The site on this bacterial BsuBI/PstI restriction endonuclease domain-containing protein poses a mixed chemical problem. A strand edge offers backbone hydrogen bonds, a nonpolar sheet face lies beside it, and the surrounding loops carry polar and charged groups that are costly to bury without partners.

Target sequence: MPDVIVYDPSRNWILLIEAVTSAGPIDGKRRKELKDLFKNDTAGLVFVTAFSDRKTMRRFLDQISWETEVWIADNPDHIIHFDGERFLGPYPDTQPT

Starting design, an 87-residue minibinder: DPVIIRSKEDALKYMEKIFKMEINEEKKIGLGAILFYVMLELSRDPELKRKKRKKFKKLVRLYKKFVKGDKKALEDFKKAFKDLLKN

Structure prediction before any mutation:
Amino acid sequence: MPDVIVYDPSRNWILLIEAVTSAGPIDGKRRKELKDLFKNDTAGLVFVTAFSDRKTMRRFLDQISWETEVWIADNPDHIIHFDGERFLGPYPDTQPT
Amino acid sequence: DPVIIRSKEDALKYMEKIFKMEINEEKKIGLGAILFYVMLELSRDPELKRKKRKKFKKLVRLYKKFVKGDKKALEDFKKAFKDLLKN
Repeated sequence: MPDVIVYDPSRNWILLIEAVTSAGPIDGKRRKELKDLFKNDTAGLVFVTAFSDRKTMRRFLDQISWETEVWIADNPDHIIHFDGERFLGPYPDTQPT
Repeated sequence: DPVIIRSKEDALKYMEKIFKMEINEEKKIGLGAILFYVMLELSRDPELKRKKRKKFKKLVRLYKKFVKGDKKALEDFKKAFKDLLKN
């Protein structure tokens, strides 16, 4: 089981959050395990690895699965998408004119 | 056993539990979960995110103080969190 589960009822999302303190990040094997654990649930699944800082994240960079999210406590109002919600495109403040 | 947050009421209850925890590393993880929950709430509504921007920045600053060892920041974080949740 993950360390923290957050449910968003407005979008029917289950956010599965693992803190890197005693175990590694959500790698491909762990992502599959979590997906299988919730396979009978109708909710969308979001996979989040939480790190204290970017230095810690860099140590585990090679293990982080694609199609997961990374959250860093030092920058808690931001999220890093590993080929997640959007592949590519301009941010709102630099859209074509 | 995971921490489960399904609502504002769950988050408020969990905040009280964090305050009573014995180990600071558990408190850091718990406060991180609270911040994540707040970001999730704000992400649903750009107007709400804009309205709560200053309160959220205060919450982030207090979180960072606690993580760096300022134990007094925990009480201030709890107050700021409850204030942010008010309409």

Every structure and outcome here reflects how a prediction model sees the interface, and none comes from an experiment.

At the start, binder V3 and I5 pair through their backbones with target D3, I5 and Y7. The binder's second helix crosses the sheet, setting F36 among target L15, I17, V48, W71 and I79, while its third helix meets target A73, P76 and D77. This design is the first baseline, and each variant is made from, and compared with, the best design so far.

Variant 1 combines P2N, L40N, R44K and K86S, and is predicted to bind far worse. In the second helix, N40 hydrogen-bonds to target R11 but gives up leucine's packing against target D8 and L15, while K44 forms a salt bridge with that aspartate. Near the N-terminus, N2 trades contact with target M1 and I5 for a hydrogen bond to the target P2 backbone. Position 86 stays off the interface. The new polar contacts may not repay the lost packing, and the edits are dropped.

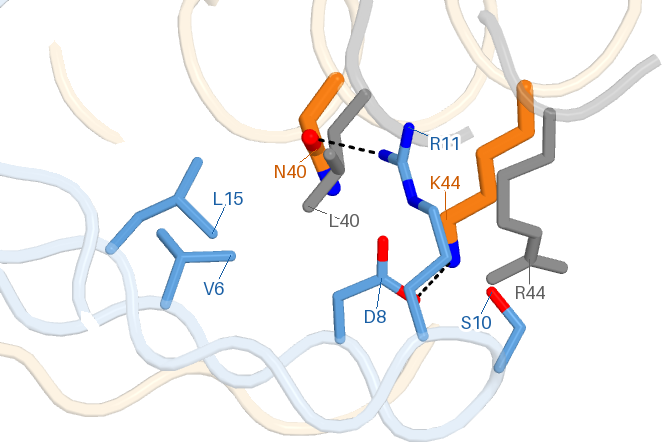
L40N and R44K beside target V6, D8, S10, R11 and L15, with old side chains gray, new ones orange and target residues blue. In every panel, a dashed line is a polar contact in that particular model; a bond that most other predictions lack is treated as absent in the text.

Variant 2, I29T with G32L, is favored by the calculation. Both sit in the second helix. Glycine only grazes target W71, whereas L32 rests on target A19, A50 and F51. T29 turns a marginal contact with target T21 into a hydrogen bond and also meets target D3 and A19. Leucine plausibly fills the space above two small alanines while threonine suits the polar rim, though their contributions cannot be separated. Both enter the baseline.

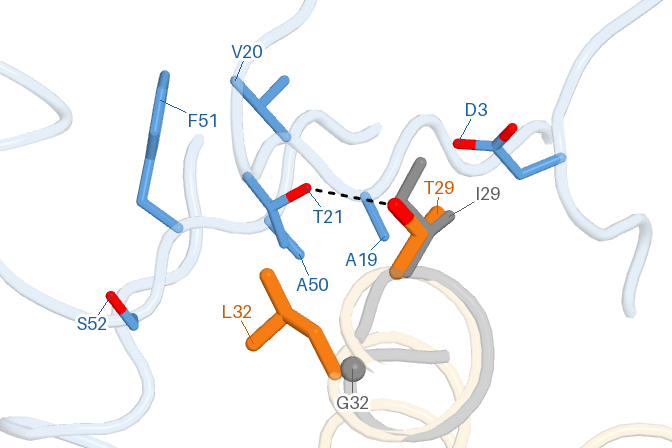
G32L and I29T, with the old binder laid onto the new pose, near target D3, A19, V20, T21, A50, F51 and S52.

With R6K and L32A, variant 3 scores far below the baseline. K6, just past the binder's strand, leans more closely on target Y7. A32, however, loses target A19, A50 and F51 and only brushes target W71. A methyl group is probably too short to cover that patch. The baseline stands.

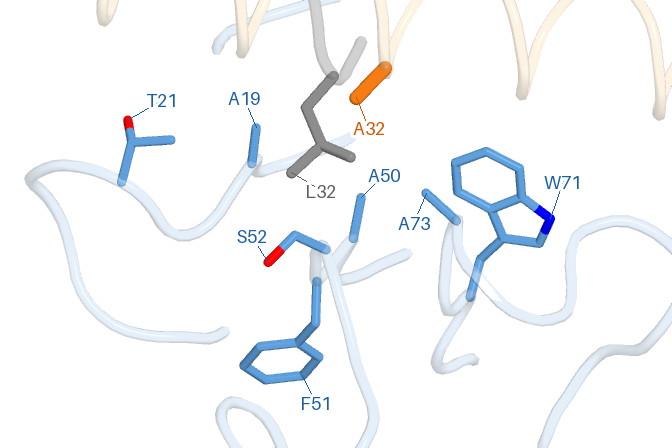
L32A with target A19, T21, A50, F51, S52, W71 and A73.

Variant 4 carries I4L, K28N, L32E and R44K, and predicted binding is reduced. E32 leaves leucine's patch to hydrogen-bond with target S52 and lie against target W71 and A73. N28 loses target T21, L4 settles against target I5, and K44 keeps the salt bridge to target D8 but not the hydrogen bond to target S10. A carboxylate is likely a poor substitute on a nonpolar surface, although other edits may contribute. None is kept.

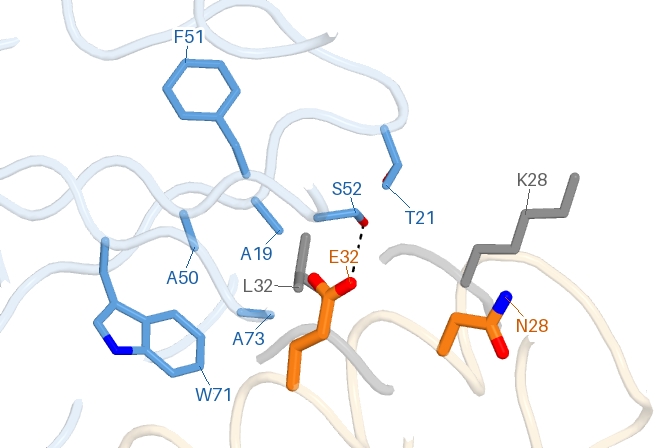
L32E and K28N with target A19, T21, A50, F51, S52, W71 and A73.

Variant 5 pairs T29L with L32I and is disfavored. The binder adopts a different pose, in which neither new residue holds a lasting contact. L29 lacks the hydroxyl that bonds to target T21, and isoleucine branches closer to the backbone than leucine. Either could matter, but the changed pose obscures the cause. T29 and L32 stay.

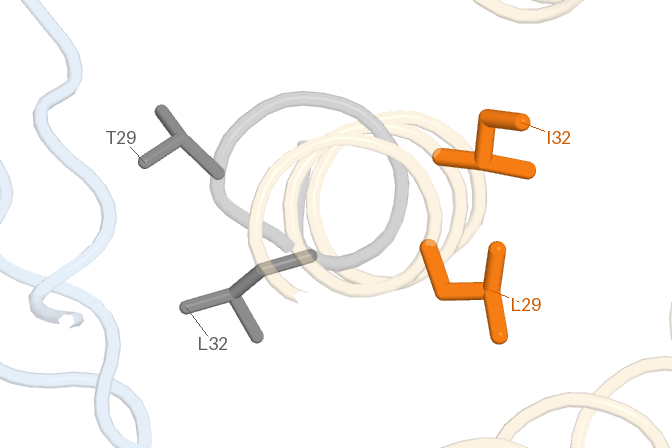
L32I and T29L, with the old binder laid onto the new pose and no target residue near enough to draw.

In variant 6, P2L and R44N leave predicted binding essentially unchanged. L2 covers target M1 and I5 as proline does. N44 replaces arginine's salt bridge to target D8 and hydrogen bond to target S10 with hydrogen bonds to target D8 and R11. This edge seems to accept a neutral polar partner, but the baseline remains as it is.

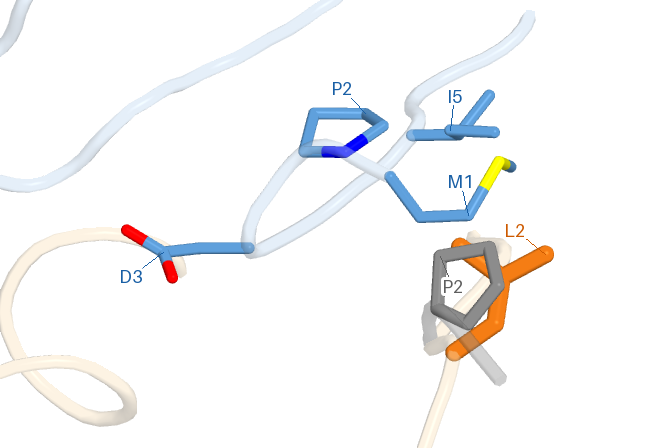
P2L beside target M1, P2, D3 and I5.

Variant 7, V3W with K49H, is predicted to diminish binding. W3 preserves the strand pairing and adds contact with target V4, while binder Y14 loses its own contact with that valine. In the third helix, H49 makes a hydrogen bond to target D77 in place of a salt bridge. Crowding by the indole or weaker charge pairing could be responsible, and both edits are set aside.

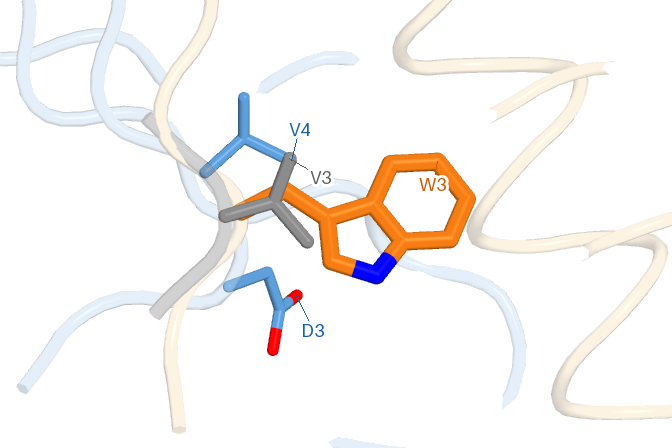
V3W beside target D3 and V4.

Variant 8 introduces E25H and K49R, and is strongly disfavored. In the second helix, H25 loses glutamate's hydrogen bonds to target T21 and S22. R49 hardly reaches target D77, lysine's salt-bridge partner. The pose shifts, breaking the backbone bond from binder I5 to target Y7 and separating binder L32 from target A19. The size of the penalty may reflect this wider disturbance. Neither edit is retained.

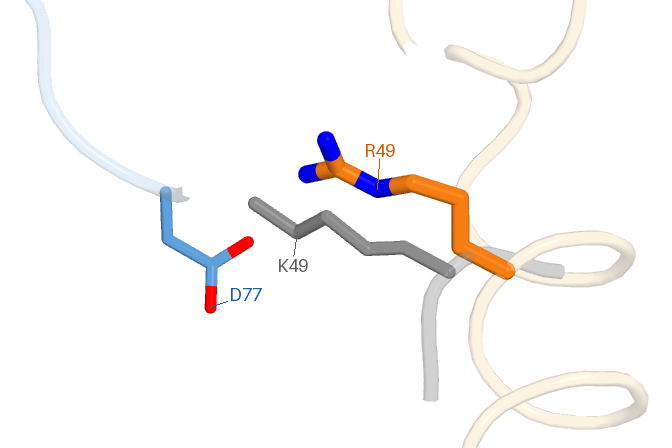
K49R with target D77.

Variant 9 brings together P2S, V3T, M39Y and V67K, and predicted binding is improved. S2 keeps contact with target M1 and I5 while adding a hydrogen bond to the target P2 backbone, and T3 maintains the strand pairing. Y39, in the second helix, lies against target W71 and I79, where methionine meets target W71 and P76. In the third helix, K67 hydrogen-bonds to target S52 from a previously idle position. Target D77 gains a salt bridge from binder K57 and loses the one from K49. Adding polar bonds while preserving packing may explain the gain, and all four edits carry forward.

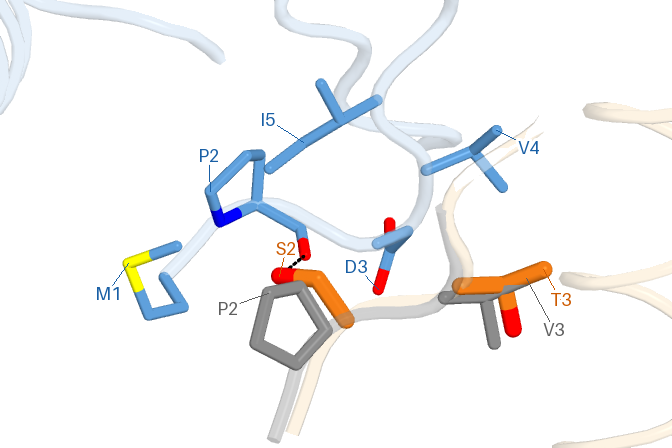
P2S and V3T along target M1, P2, D3, V4 and I5.

For variant 10, R6I and F36L, predicted binding is sharply reduced. Position 6 only skims target Y7 before and after. L36 holds none of phenylalanine's contacts with target I17, V48 and W71, and binder L40 also loses target V6. Removing the ring from the middle of the nonpolar face is the likelier cause. The baseline is kept.

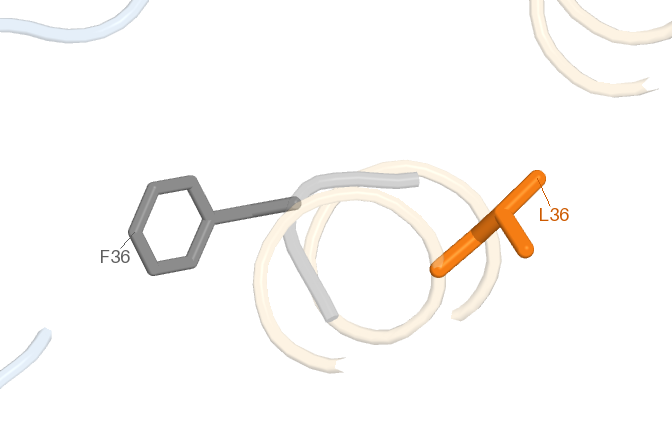
F36L, with the old binder laid onto the new pose and no target residue close enough to show.

Variant 11, L32F with F36M, also scores far below the baseline. F32 retains leucine's partners and adds target S52 and W71, while M36 keeps target I17 and W71 but loses V48. Binder T29 no longer bonds to target T21, and binder I5 and Y14 come away from target V4. Moving the ring one helical turn apparently spoils the surrounding fit despite the added contacts, so both edits are discarded.

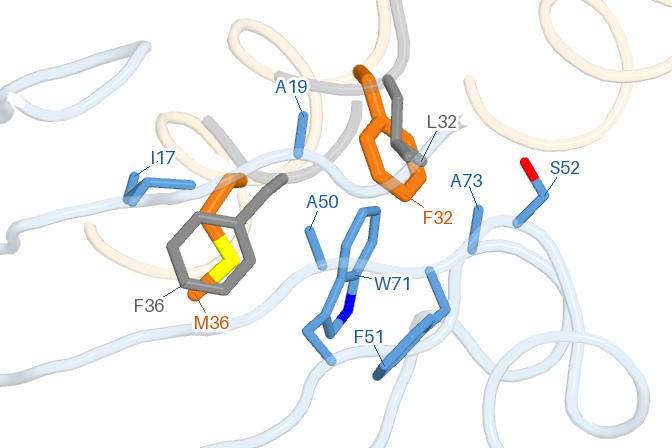
L32F and F36M among target I17, A19, A50, F51, S52, W71 and A73.

Variant 12 makes the edits S2N, T3S, M21K and F36A, and is predicted to bind worse. A36 still touches target W71 but no longer I17 or V48. N2 loses serine's contacts, S3 drops the backbone bond to target D3, and position 21 remains outside the interface. Both the strand and the nonpolar core appear weakened, though the contacts do not explain why the penalty is milder than in variant 10. Nothing carries forward.

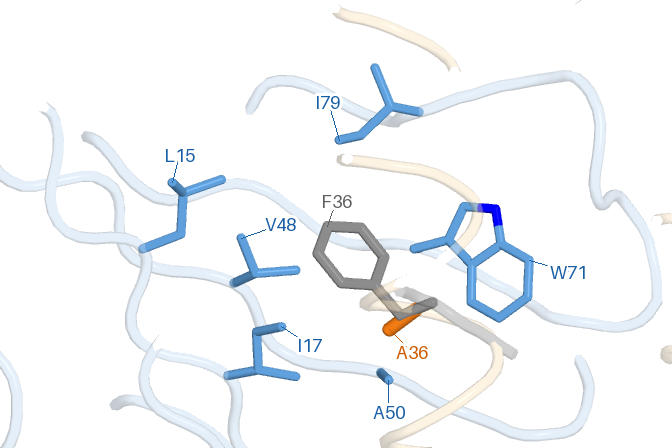
F36A with target L15, I17, V48, A50, W71 and I79.

Variant 13, K28H with R53N, scores about level with the baseline. Either residue at 28 makes only glancing contact with target T21. N53, in the third helix, gives up a salt bridge to target D77, while binder E25 gains contacts with target T21 and S22. The bridge may be dispensable because binder K57 also pairs with that aspartate, or the changes may cancel. The baseline is unchanged.

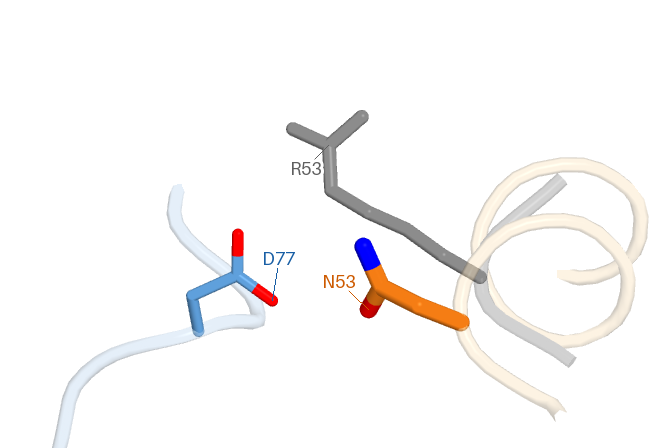
R53N with target D77.

Variant 14 applies L40Y and E41Y, a pair predicted to boost binding. L40 contacts target V6 and L15. Y40 keeps the latter, lies against target D8 and hydrogen-bonds to target D8 and R11. Tyrosine seems suited to this boundary, offering both a polar tip and the nonpolar contact that N40 lacks in variant 1. Position 41 has no lasting target contact in either form, but an indirect contribution cannot be excluded. Both edits join the baseline.

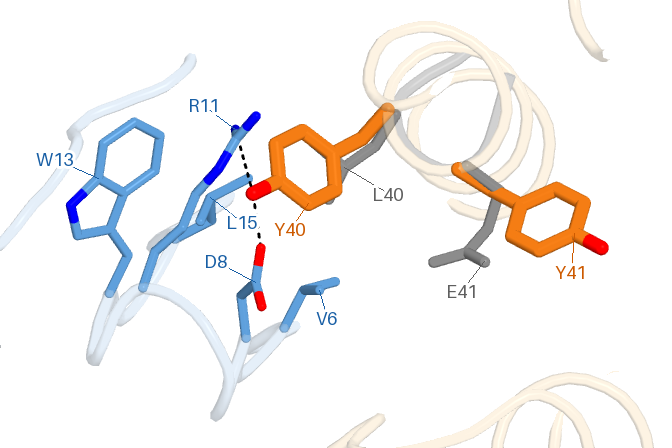
L40Y and E41Y near target V6, D8, R11, W13 and L15.

The calculation disfavors variant 15, I5M with Y39A. M5 keeps the strand's backbone bonds while its side chain moves from target V4 to V6. A39 retains target W71 but loses the baseline tyrosine's reach to target D77, H78 and I79, and binder K57 and V60 release the same loop. The ring may help seat the third helix, although the strand edit could share the cost. I5 and Y39 remain.

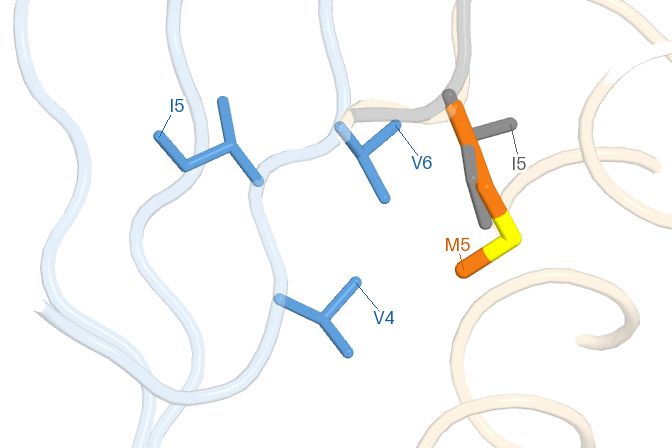
I5M beside target V4, I5 and V6.

Variant 16 combines L32S, F36W, R44K and Y63I, and is predicted to bind much worse. W36 keeps phenylalanine's partners and adds target V6, and K44 preserves the salt bridge to target D8. S32, though, abandons target A19, A50 and F51, and I63 loses tyrosine's hydrogen bond and packing with target S52. Other third-helix contacts go too. These losses plausibly outweigh anything the larger ring offers, so tryptophan itself cannot be judged. The edits are dropped.

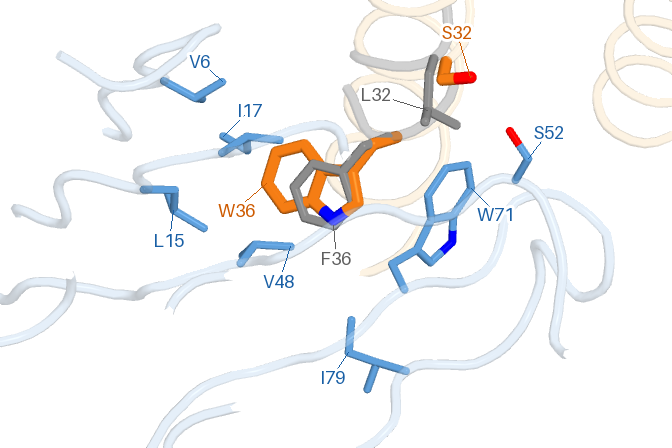
F36W and L32S with target V6, L15, I17, V48, S52, W71 and I79.

The best design overall is variant 14, carrying P2S, V3T, I29T, G32L, M39Y, L40Y, E41Y and V67K. It is predicted to bind far better than the start, and its interface is modelled with confidence.

Final sequence: DSTIIRSKEDALKYMEKIFKMEINEEKKTGLLAILFYVYYYLSRDPELKRKKRKKFKKLVRLYKKFKKGDKKALEDFKKAFKDLLKN

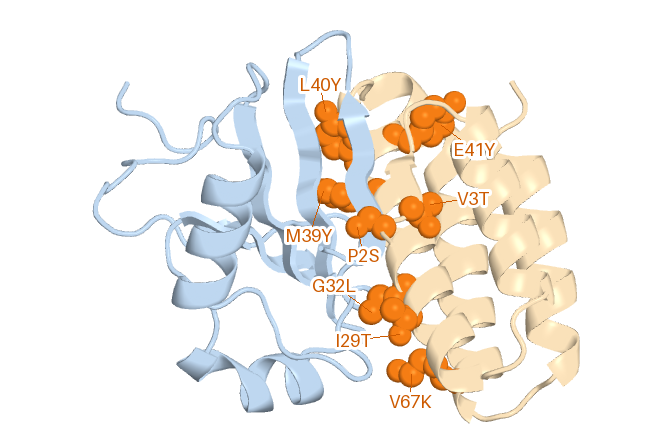
The whole final complex, with the target pale blue, the binder pale orange and side chains that differ from the start as orange spheres.

The predictions favor a binder that pairs a strand with target D3, I5 and Y7 through positions 3 and 5, then covers the sheet with a closely fitted helix. That helix fares best with leucine at 32, over target A19, A50 and F51, and phenylalanine at 36, among target L15, I17, V48 and W71. Around this core, the favored designs combine packing with polar groups: tyrosine at 39 toward target W71 and I79, tyrosine at 40 between target L15, D8 and R11, and small hydroxyl residues at 2 and 29. Basic residues on the third helix face target D53, D74 and D77, while neutral polar replacements appear tolerable at binder 44 and 53.

Because the edits come in groups, the cautions are inferences. The calculations disfavor variants that shrink, charge or reshape the side chain at 32, remove the ring at 36 or 39, or gain a hydrogen bond at 40 at the expense of packing. Extra contacts at one position do not improve predicted binding when the surrounding interface loosens.